# Side-chain swaps in a nanobody against a Phnomibacter hemerythrin domain-containing protein

The starting design is a nanobody (VHH) modelled against a largely helical face of a hemerythrin domain-containing protein from Phnomibacter. Every structure and outcome here reflects a computed view of the interface, and none is a laboratory measurement.

Target sequence: MESKAVVPQPLKRHAALQSYSRDHHFGLLLVWKLRKGCRKGIAAKRMQDYLQCSLQAELLPHFRDEEQFLLTHLPAGDDYANRTWQEHAALEQLAASWTNAAATHEDLLRFADLLEAHIRFEERGLFSYLQLQLDAATLQQLEAIDRTAREDVDSQWPDLFWLDNQKK

Starting nanobody: QVKLQQSGGGLVQPGGSLRLSCAASESISFFFEWGWYRQAPGNQRELVATIDTWGTMNYADSVKGRFTISRDNAKNTVYLQMNNLEPGDTAVYYCNLIEFDGNFKVEEYWGQGTQVTVSS

Computed backbone of the complex, before any changes:
Amino acid sequence: MESKAVVPQPLKRHAALQSYSRDHHFGLLLVWKLRKGCRKGIAAKRMQDYLQCSLQAELLPHFRDEEQFLLTHLPAGDDYANRTWQEHAALEQLAASWTNAAATHEDLLRFADLLEAHIRFEERGLFSYLQLQLDAATLQQLEAIDRTAREDVDSQWPDLFWLDNQKK
Amino acid sequence: QVKLQQSGGGLVQPGGSLRLSCAASESISFFFEWGWYRQAPGNQRELVATIDTWGTMNYADSVKGRFTISRDNAKNTVYLQMNNLEPGDTAVYYCNLIEFDGNFKVEEYWGQGTQVTVSS
Repeated sequence: MESKAVVPQPLKRHAALQSYSRDHHFGLLLVWKLRKGCRKGIAAKRMQDYLQCSLQAELLPHFRDEEQFLLTHLPAGDDYANRTWQEHAALEQLAASWTNAAATHEDLLRFADLLEAHIRFEERGLFSYLQLQLDAATLQQLEAIDRTAREDVDSQWPDLFWLDNQKK
Repeated sequence: QVKLQQSGGGLVQPGGSLRLSCAASESISFFFEWGWYRQAPGNQRELVATIDTWGTMNYADSVKGRFTISRDNAKNTVYLQMNNLEPGDTAVYYCNLIEFDGNFKVEEYWGQGTQVTVSS
């Protein structure tokens, strides 16, 4: 019998990091949509177009903010910072490899797997670590940074391929 | 197993208002997103509005300024206030809940649907 972990309690997130956790909600929805679209047999190009829009509008700005505002407070050579940089680069490089060739379902599922693992690392590792490493004054400074509110891509996207009763 | 029970809806004149409700049978835990969707006969289901764990709201362009999504976490309930209704708003409205647990396992739930009819 495989042992399964008990579902953890809801994460307590310092106000300075809450907007970053909010961005992760959109990332987890992207993961879910890609997986569902692949299960439904949705043409890979349709999902790739959505992924590209979400990447530019939501995910890359999120990565840049983490790099600029969060990782800069960690010392040179920090393992959490290095892993964050490496995982951001891996996701960006994977998506970039498709700009001259169509992605397959396998490619999209690999991206989804990497993104989910990355979000888990940030929520369970990096953000918990930052809350312990940074002093109150630094956290207050981070909380004051105005990260512009954004609209969900979905309100403007014409092809909600993950919904039931949609064209394949 | 979470179940979603919808209420509200009905027949209304153009310019009128309705409020839809959708209650979950169990508490919602980690990350979640409530959504309202609608489907007219012969058409694809379309997004109307969403609200997430953090209170971030999104609306389809066709309903901005007329519809308001809200929630009551203590009652595990999402609402859609629909004002200035137009015949084009006639559809079956469905609530949707996407819930992530602490291990990021995803569950999706749909309500039974509620008819909204705006007389022409």

Residues are numbered sequentially along each chain, without an antibody scheme. The binder's CDR3 loop lays Ile98, Phe100, Phe104 and Val106 across a hydrophobic patch formed by target Leu28, Leu29 and Trp32. CDR1 and CDR2 meet around target His25, while the framework rests against the target's C-terminal region. All swaps are in the binder, and each design is built on and compared with the baseline, the best design so far.

## Trp54Glu, Asn103Lys and Phe104His

This design comes out far behind in the prediction. In the baseline, Trp54 of CDR2 lies against target Ser21 and Arg22, the Asn103 backbone hydrogen-bonds to target Arg120, and Phe104 contacts target Leu28, Arg120 and Glu123. The variant cannot be placed reliably. Making two aromatic positions more polar plausibly costs packing.

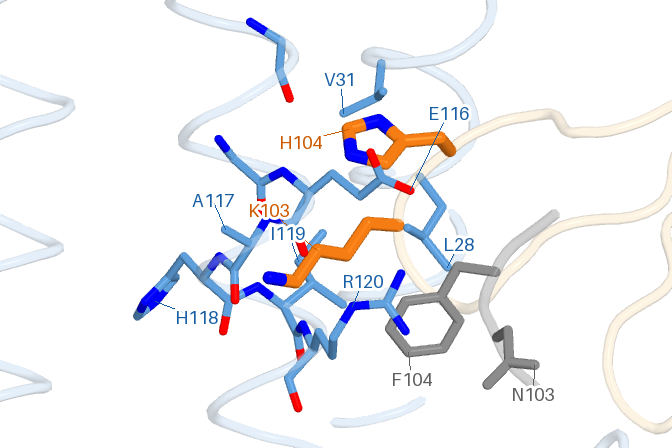
Phe104His and Asn103Lys are overlaid on the baseline pose near target Leu28 and Arg120, with old side chains gray, new ones orange and target residues blue. The close-ups each come from a single predicted structure, whose polar contacts are dashed; a bond that most other predictions lack is treated as absent in the text.

## Ser29Asn and Phe104Val

Predicted affinity is much lower with this pair. Ser29 in CDR1 has no consistent target contact to lose, so suspicion falls on valine, which lacks the reach of the Phe104 ring. No dependable pose is available to check that inference.

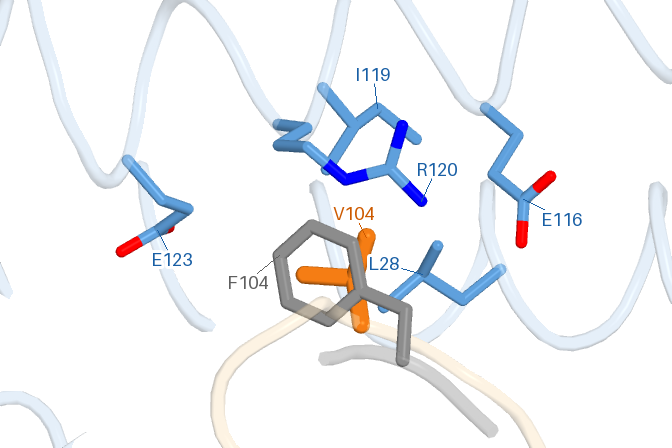
Phe104Val is shown beside target Leu28, Arg120 and Glu123.

## Phe100Tyr and Asp101Phe

The predicted effect of these CDR3 swaps is strongly negative. Phe100 originally rests on target Leu28 and Leu29, whereas Asp101 has no steady partner. A hydroxyl among leucines or an exposed phenyl ring could each be costly, but the variant's placement is too uncertain to tell.

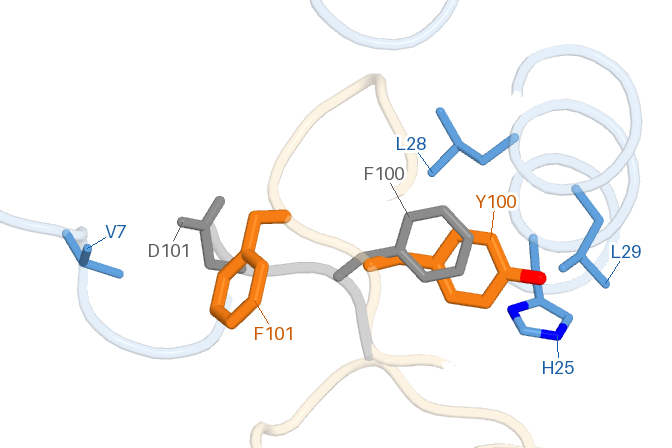
Phe100Tyr and Asp101Phe are overlaid on the baseline pose near target Val7, Leu28 and Leu29.

## Phe32Tyr and Glu33Thr

These CDR1 swaps come out far ahead in the prediction and enter the baseline. Position 32 still only grazes target His25, and the shorter, uncharged Thr33 keeps the hydrogen bond to it. Binder Phe31 gains packing against target His25, and binder Asn103 against target Pro8, while framework Gln44 loses its hydrogen bond to target Gln166. The pair may let the loop settle more snugly.

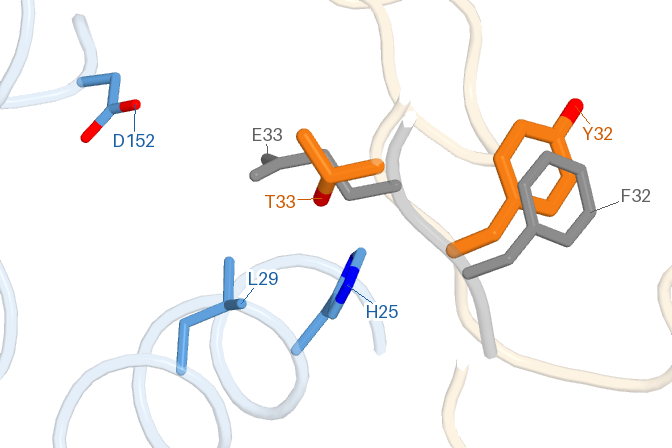
Glu33Thr and Phe32Tyr appear with target His25, Leu29 and Asp152.

## Ile98Leu, Phe104Trp and Val106Tyr

Together, these swaps give much lower predicted affinity. In the baseline, Ile98 contacts target Leu29 and Trp32, Val106 shares that tryptophan, and Phe104 fits among target Leu28, Ile119, Arg120 and Glu123. Larger rings and altered branching may crowd this surface, although no reliable pose emerges.

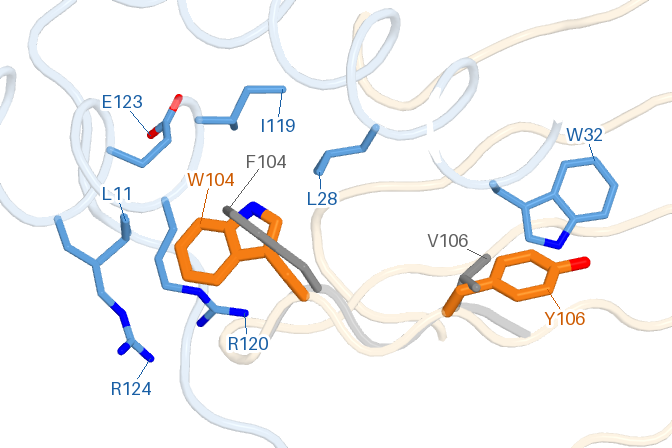
Phe104Trp and Val106Tyr are shown near target Leu28, Trp32 and Arg120.

## Phe31Trp and Glu108Asp

The predicted effect is positive, and both swaps are carried forward. Trp31 in CDR1 keeps phenylalanine's contacts with target Ser21, His25 and Leu28 and extends to His24 and Glu123. In CDR3, Asp108 retains packing against target Trp32 and a salt bridge to Lys36, but sheds a close approach to the like-charged target Asp164. Broader ring coverage and less repulsion may both contribute.

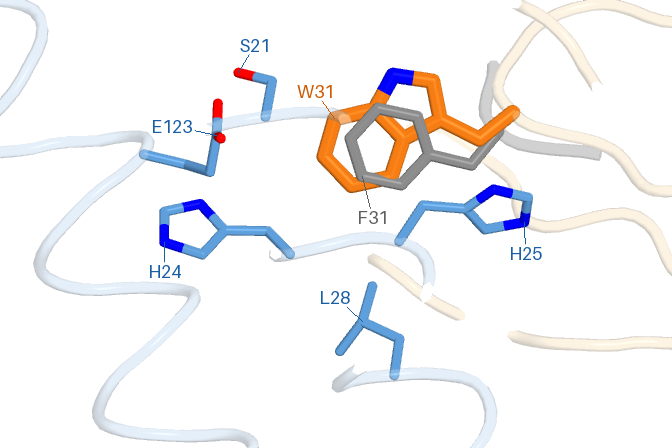
Phe31Trp is shown among target Ser21, His24, His25, Leu28 and Glu123.

## Asp101Asn and Asp108Glu

Predicted affinity is about the same, so the baseline stays. Position 101 trades packing against target Val7 for a glancing contact with Pro8, and Glu108 keeps target Trp32 and Lys36 as partners. Either acid seems to serve at 108, hinting that Trp31 matters more in the preceding gain.

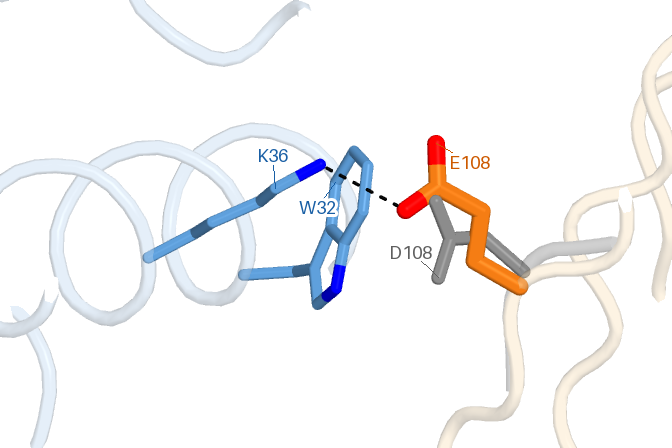
Asp108Glu appears beside target Trp32 and Lys36.

## Asn58Tyr and Val106Leu

This pair falls far behind in the prediction. Position 58 in CDR2 still meets target Asp152, and position 106 still meets target Trp32. Binder Phe104 loses target Ile119, and framework Arg45 exchanges a backbone hydrogen bond to target Gln166 for packing against Leu163. These modest changes do not explain so large a drop.

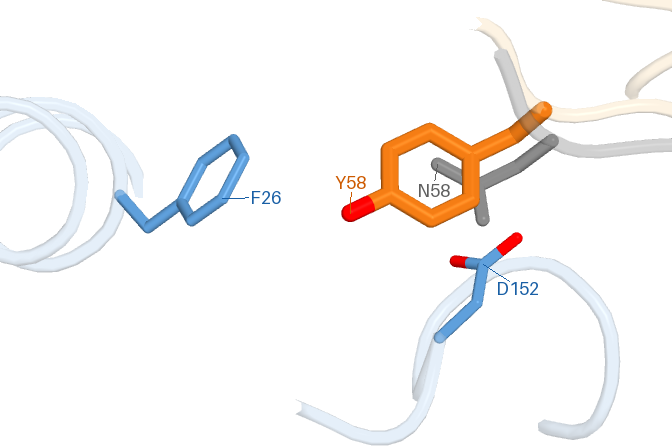
Asn58Tyr is shown with target Phe26 and Asp152.

## Tyr32Gly, Trp54Leu and Asn103Tyr

Here the predicted effect is sharply negative. Leu54 reaches target Gln18 and Arg22 but gives up tryptophan's contacts with Ser21 and His25, and Tyr103 leaves target Pro8. Gly32 still skims target His25, yet its neighbour Trp31 loses target His24 and Leu28. Reduced aromatic cover of this helix is a plausible cause.

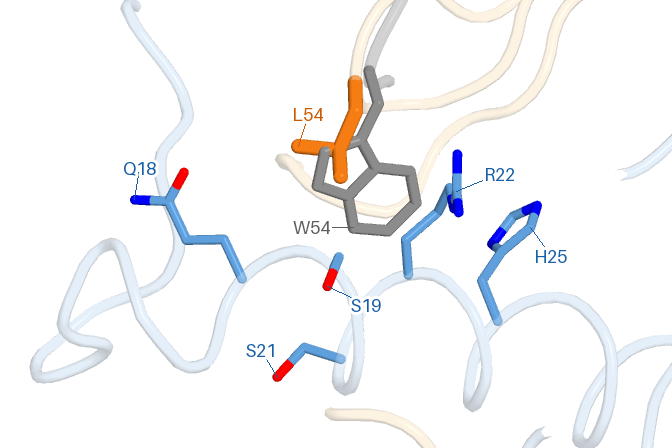
Trp54Leu is shown near target Gln18, Ser21, Arg22 and His25.

## Trp54Tyr, Gly102Asp and Phe104Tyr

The combination comes out behind in the prediction. The pose shifts, and Tyr54 contacts target Leu11 and Arg22, leaving Ser21 and His25. Asp102 preserves the backbone hydrogen bond to target Arg124, while Tyr104 gains that arginine but loses target Ile119. Either ring change could be responsible.

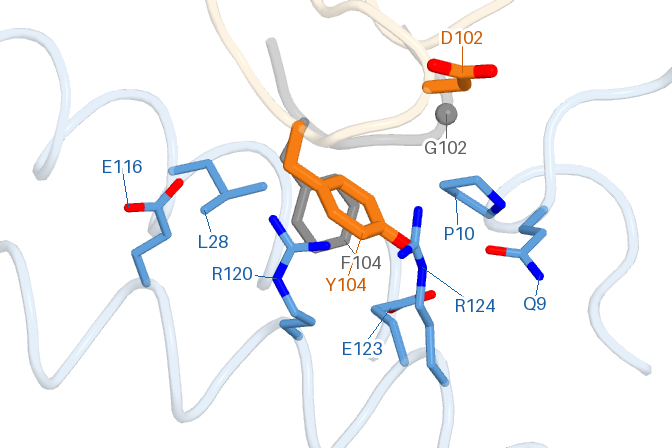
Phe104Tyr and Gly102Asp appear with target Pro10, Leu28, Arg120 and Arg124.

## Ser29Asn and Trp31Leu

Predicted affinity is far lower after these CDR1 swaps. Leu31 keeps target His25 and picks up Pro10, but no longer covers Ser21, His24, Leu28 or Glu123. Asn29, like serine, only brushes the target's N-terminal segment. Losing the broad indole ring is the likelier cause, and new hydrogen bonds elsewhere do not compensate.

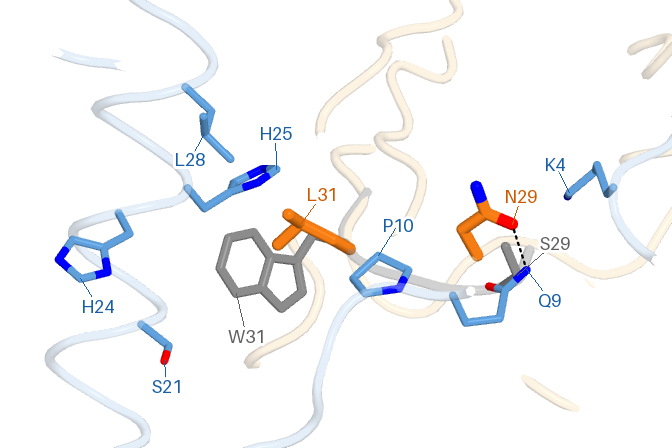
Trp31Leu and Ser29Asn are shown near target Pro10, Ser21, His24, His25 and Leu28.

## Asn58Arg and Phe104Tyr

The pair has a negative predicted effect. Asn58 lies against target Asp152, whereas Arg58 merely grazes it and forms no salt bridge despite the opposite charge. Tyr104 gains target Arg124 but loses Ile119 and Arg120, so both sites may fit less closely.

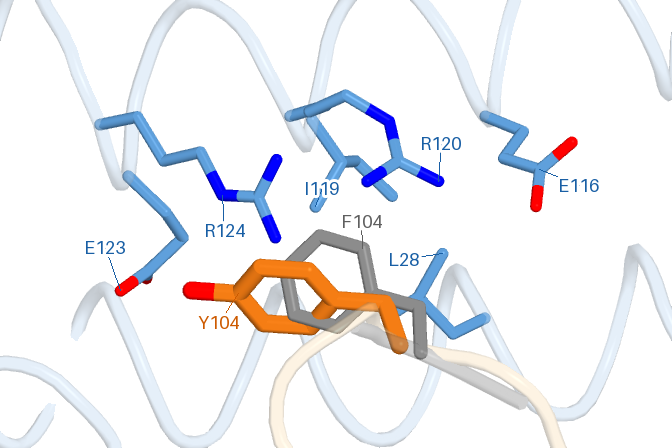
Phe104Tyr is shown among target Leu28, Ile119, Arg120 and Arg124.

## Phe30Asn and Trp54Tyr

With these swaps, predicted affinity is lower. Position 30 in CDR1 exchanges packing against target Pro10 for a backbone hydrogen bond to Gln9. Tyr54 keeps only target Arg22, and binder Trp31 also loses target Ser21. The smaller ring at 54 seems to span less of the helix, though its effect is not isolated.

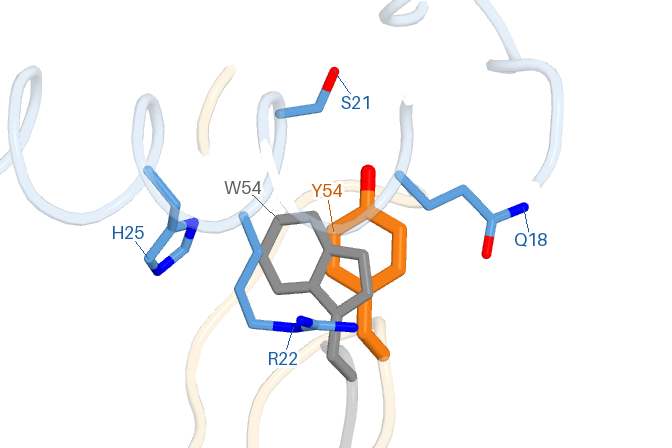
Trp54Tyr appears beside target Gln18, Ser21, Arg22 and His25.

## Thr56Asp and Phe104Tyr

The prediction puts this design behind the baseline. Asp56 in CDR2 forms a salt bridge with target Arg22, replacing threonine's hydrogen bond and packing there. Tyr104 again trades target Ile119 and Arg120 for Arg124. Charged groups are costly to draw out of water, so the bridge may not repay the lost packing.

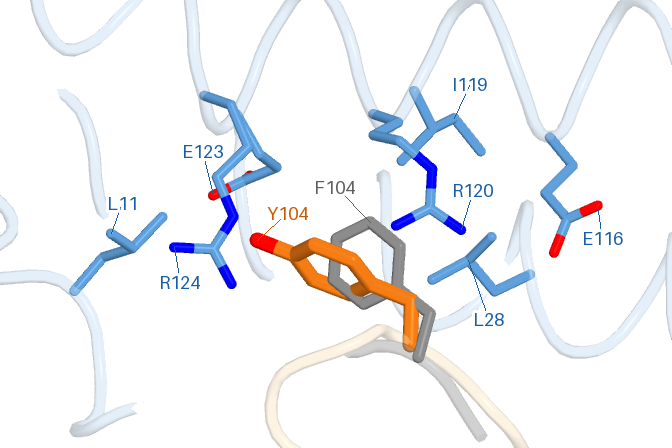
Phe104Tyr is shown with target Leu11, Leu28, Ile119 and Arg124.

## Gly102Val and Phe104Tyr

This design comes out roughly level in the prediction and is not carried forward. Val102 loses the backbone hydrogen bond to target Arg124, while Tyr104 loses target Ile119 but keeps Leu28, Arg120 and Glu123. Tyrosine thus appears tolerable in some settings, and its companion swaps may account for the earlier losses.

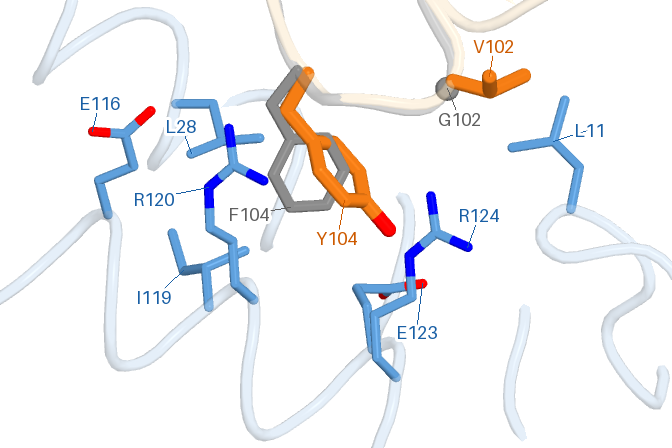
Phe104Tyr and Gly102Val appear near target Leu28, Arg120, Glu123 and Arg124.

## Tyr32His, Gly102Arg and Val106Gly

Predicted affinity is higher, and this design becomes the baseline. Arg102 keeps the backbone hydrogen bond to target Arg124 and adds packing against Pro10, which its long side chain is suited to reach. His32 remains marginal at target His25, and Gly106 nearly relinquishes target Trp32.

The pose shifts: binder Phe100 now reaches target Trp32, and binder Trp54 hydrogen-bonds to target His25. Binder Phe30 leaves target Pro10, and the framework loses contacts with target Gln166. The gain may reflect this reseating, and no single swap can be credited.

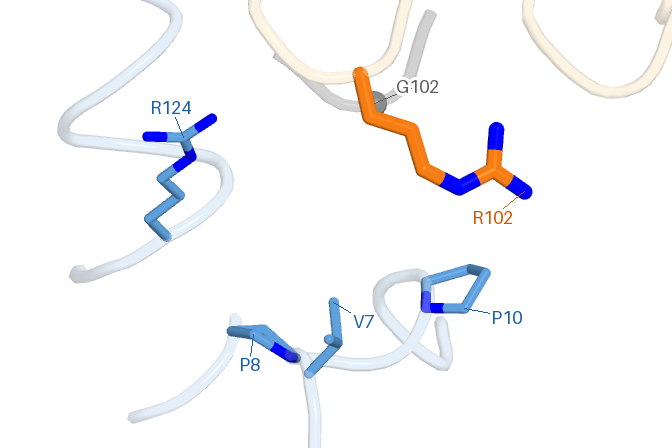
Gly102Arg is shown with target Val7, Pro8, Pro10 and Arg124.

## Ile98Gly and Phe104Ile

The predicted effect is large and negative. Glycine removes the side chain that meets target Leu29 and Trp32, and isoleucine replaces the flat ring beside target Leu28 and Ile119. The variant finds no trustworthy pose, plausibly because CDR3 loses too much hydrophobic contact.

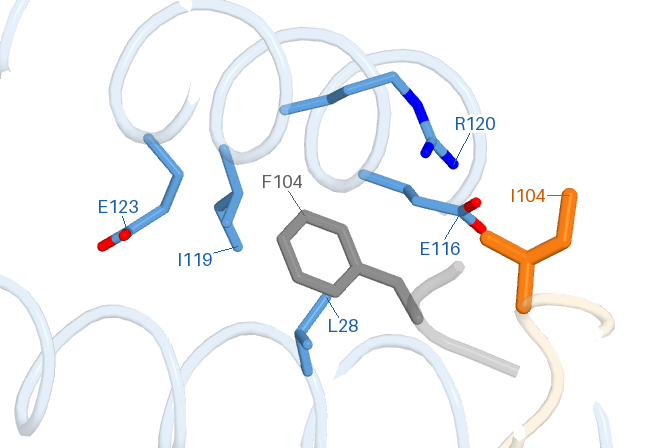
Phe104Ile is overlaid on the baseline pose near target Leu28, Ile119, Arg120 and Glu123.

## Thr53Val and Trp54Gly

These CDR2 swaps come out behind in the prediction. Gly54 loses tryptophan's packing and its hydrogen bond to target His25. As the pose shifts, position 53 goes from grazing that histidine to lying against both it and target Arg22, perhaps partly offsetting the missing ring.

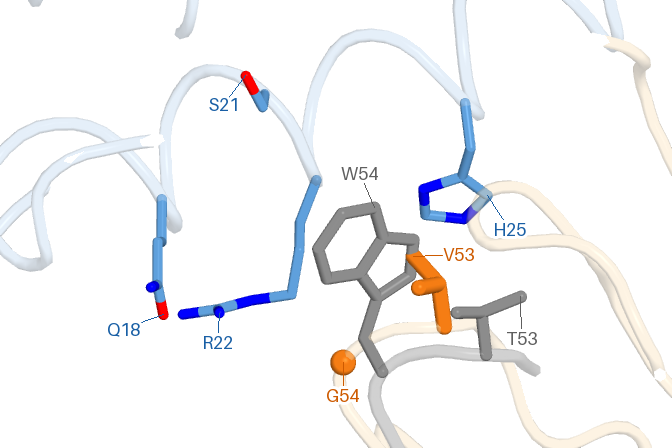
Trp54Gly and Thr53Val appear with target Gln18, Ser21, Arg22 and His25.

## The final design and what the target favors

The best design carries Phe31Trp, Phe32His, Glu33Thr, Gly102Arg, Val106Gly and Glu108Asp. It comes out far ahead of the start in the prediction, with a confidently modelled interface.

Final nanobody: QVKLQQSGGGLVQPGGSLRLSCAASESISFWHTWGWYRQAPGNQRELVATIDTWGTMNYADSVKGRFTISRDNAKNTVYLQMNNLEPGDTAVYYCNLIEFDRNFKGEDYWGQGTQVTVSS

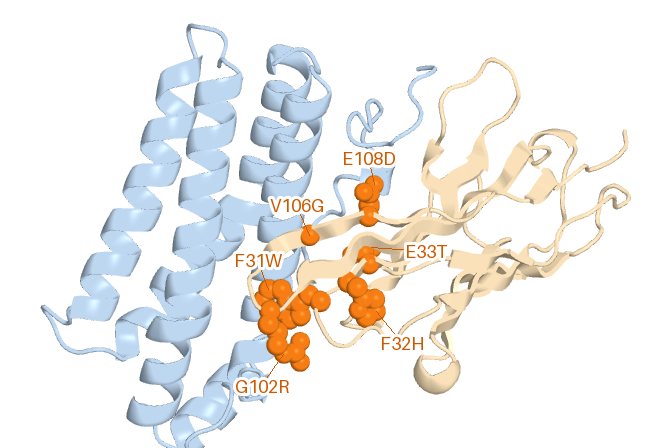
The final complex shows the target in pale blue and the binder in pale orange, with side chains that differ from the start as orange spheres.

The predictions favor broad aromatic cover of the target helix from Ser21 to Trp32. On the binder, that means tryptophan at 31 and 54 around target His25, Ile98 and Phe100 over target Leu29 and Trp32, and Phe104 between target Leu28 and Ile119. Around this core, they favor an acid at 108 for target Lys36, and accommodate threonine at 33 and arginine at 102.

Designs that shrink either tryptophan fare worse, as do those placing valine, isoleucine, histidine or tryptophan at 104. Designs with tyrosine there at best break even. Extra bulk at 58 or 106 also accompanies losses, and a new charge pair does not guarantee a gain. Because every design combines swaps, these preferences for individual positions remain inferences.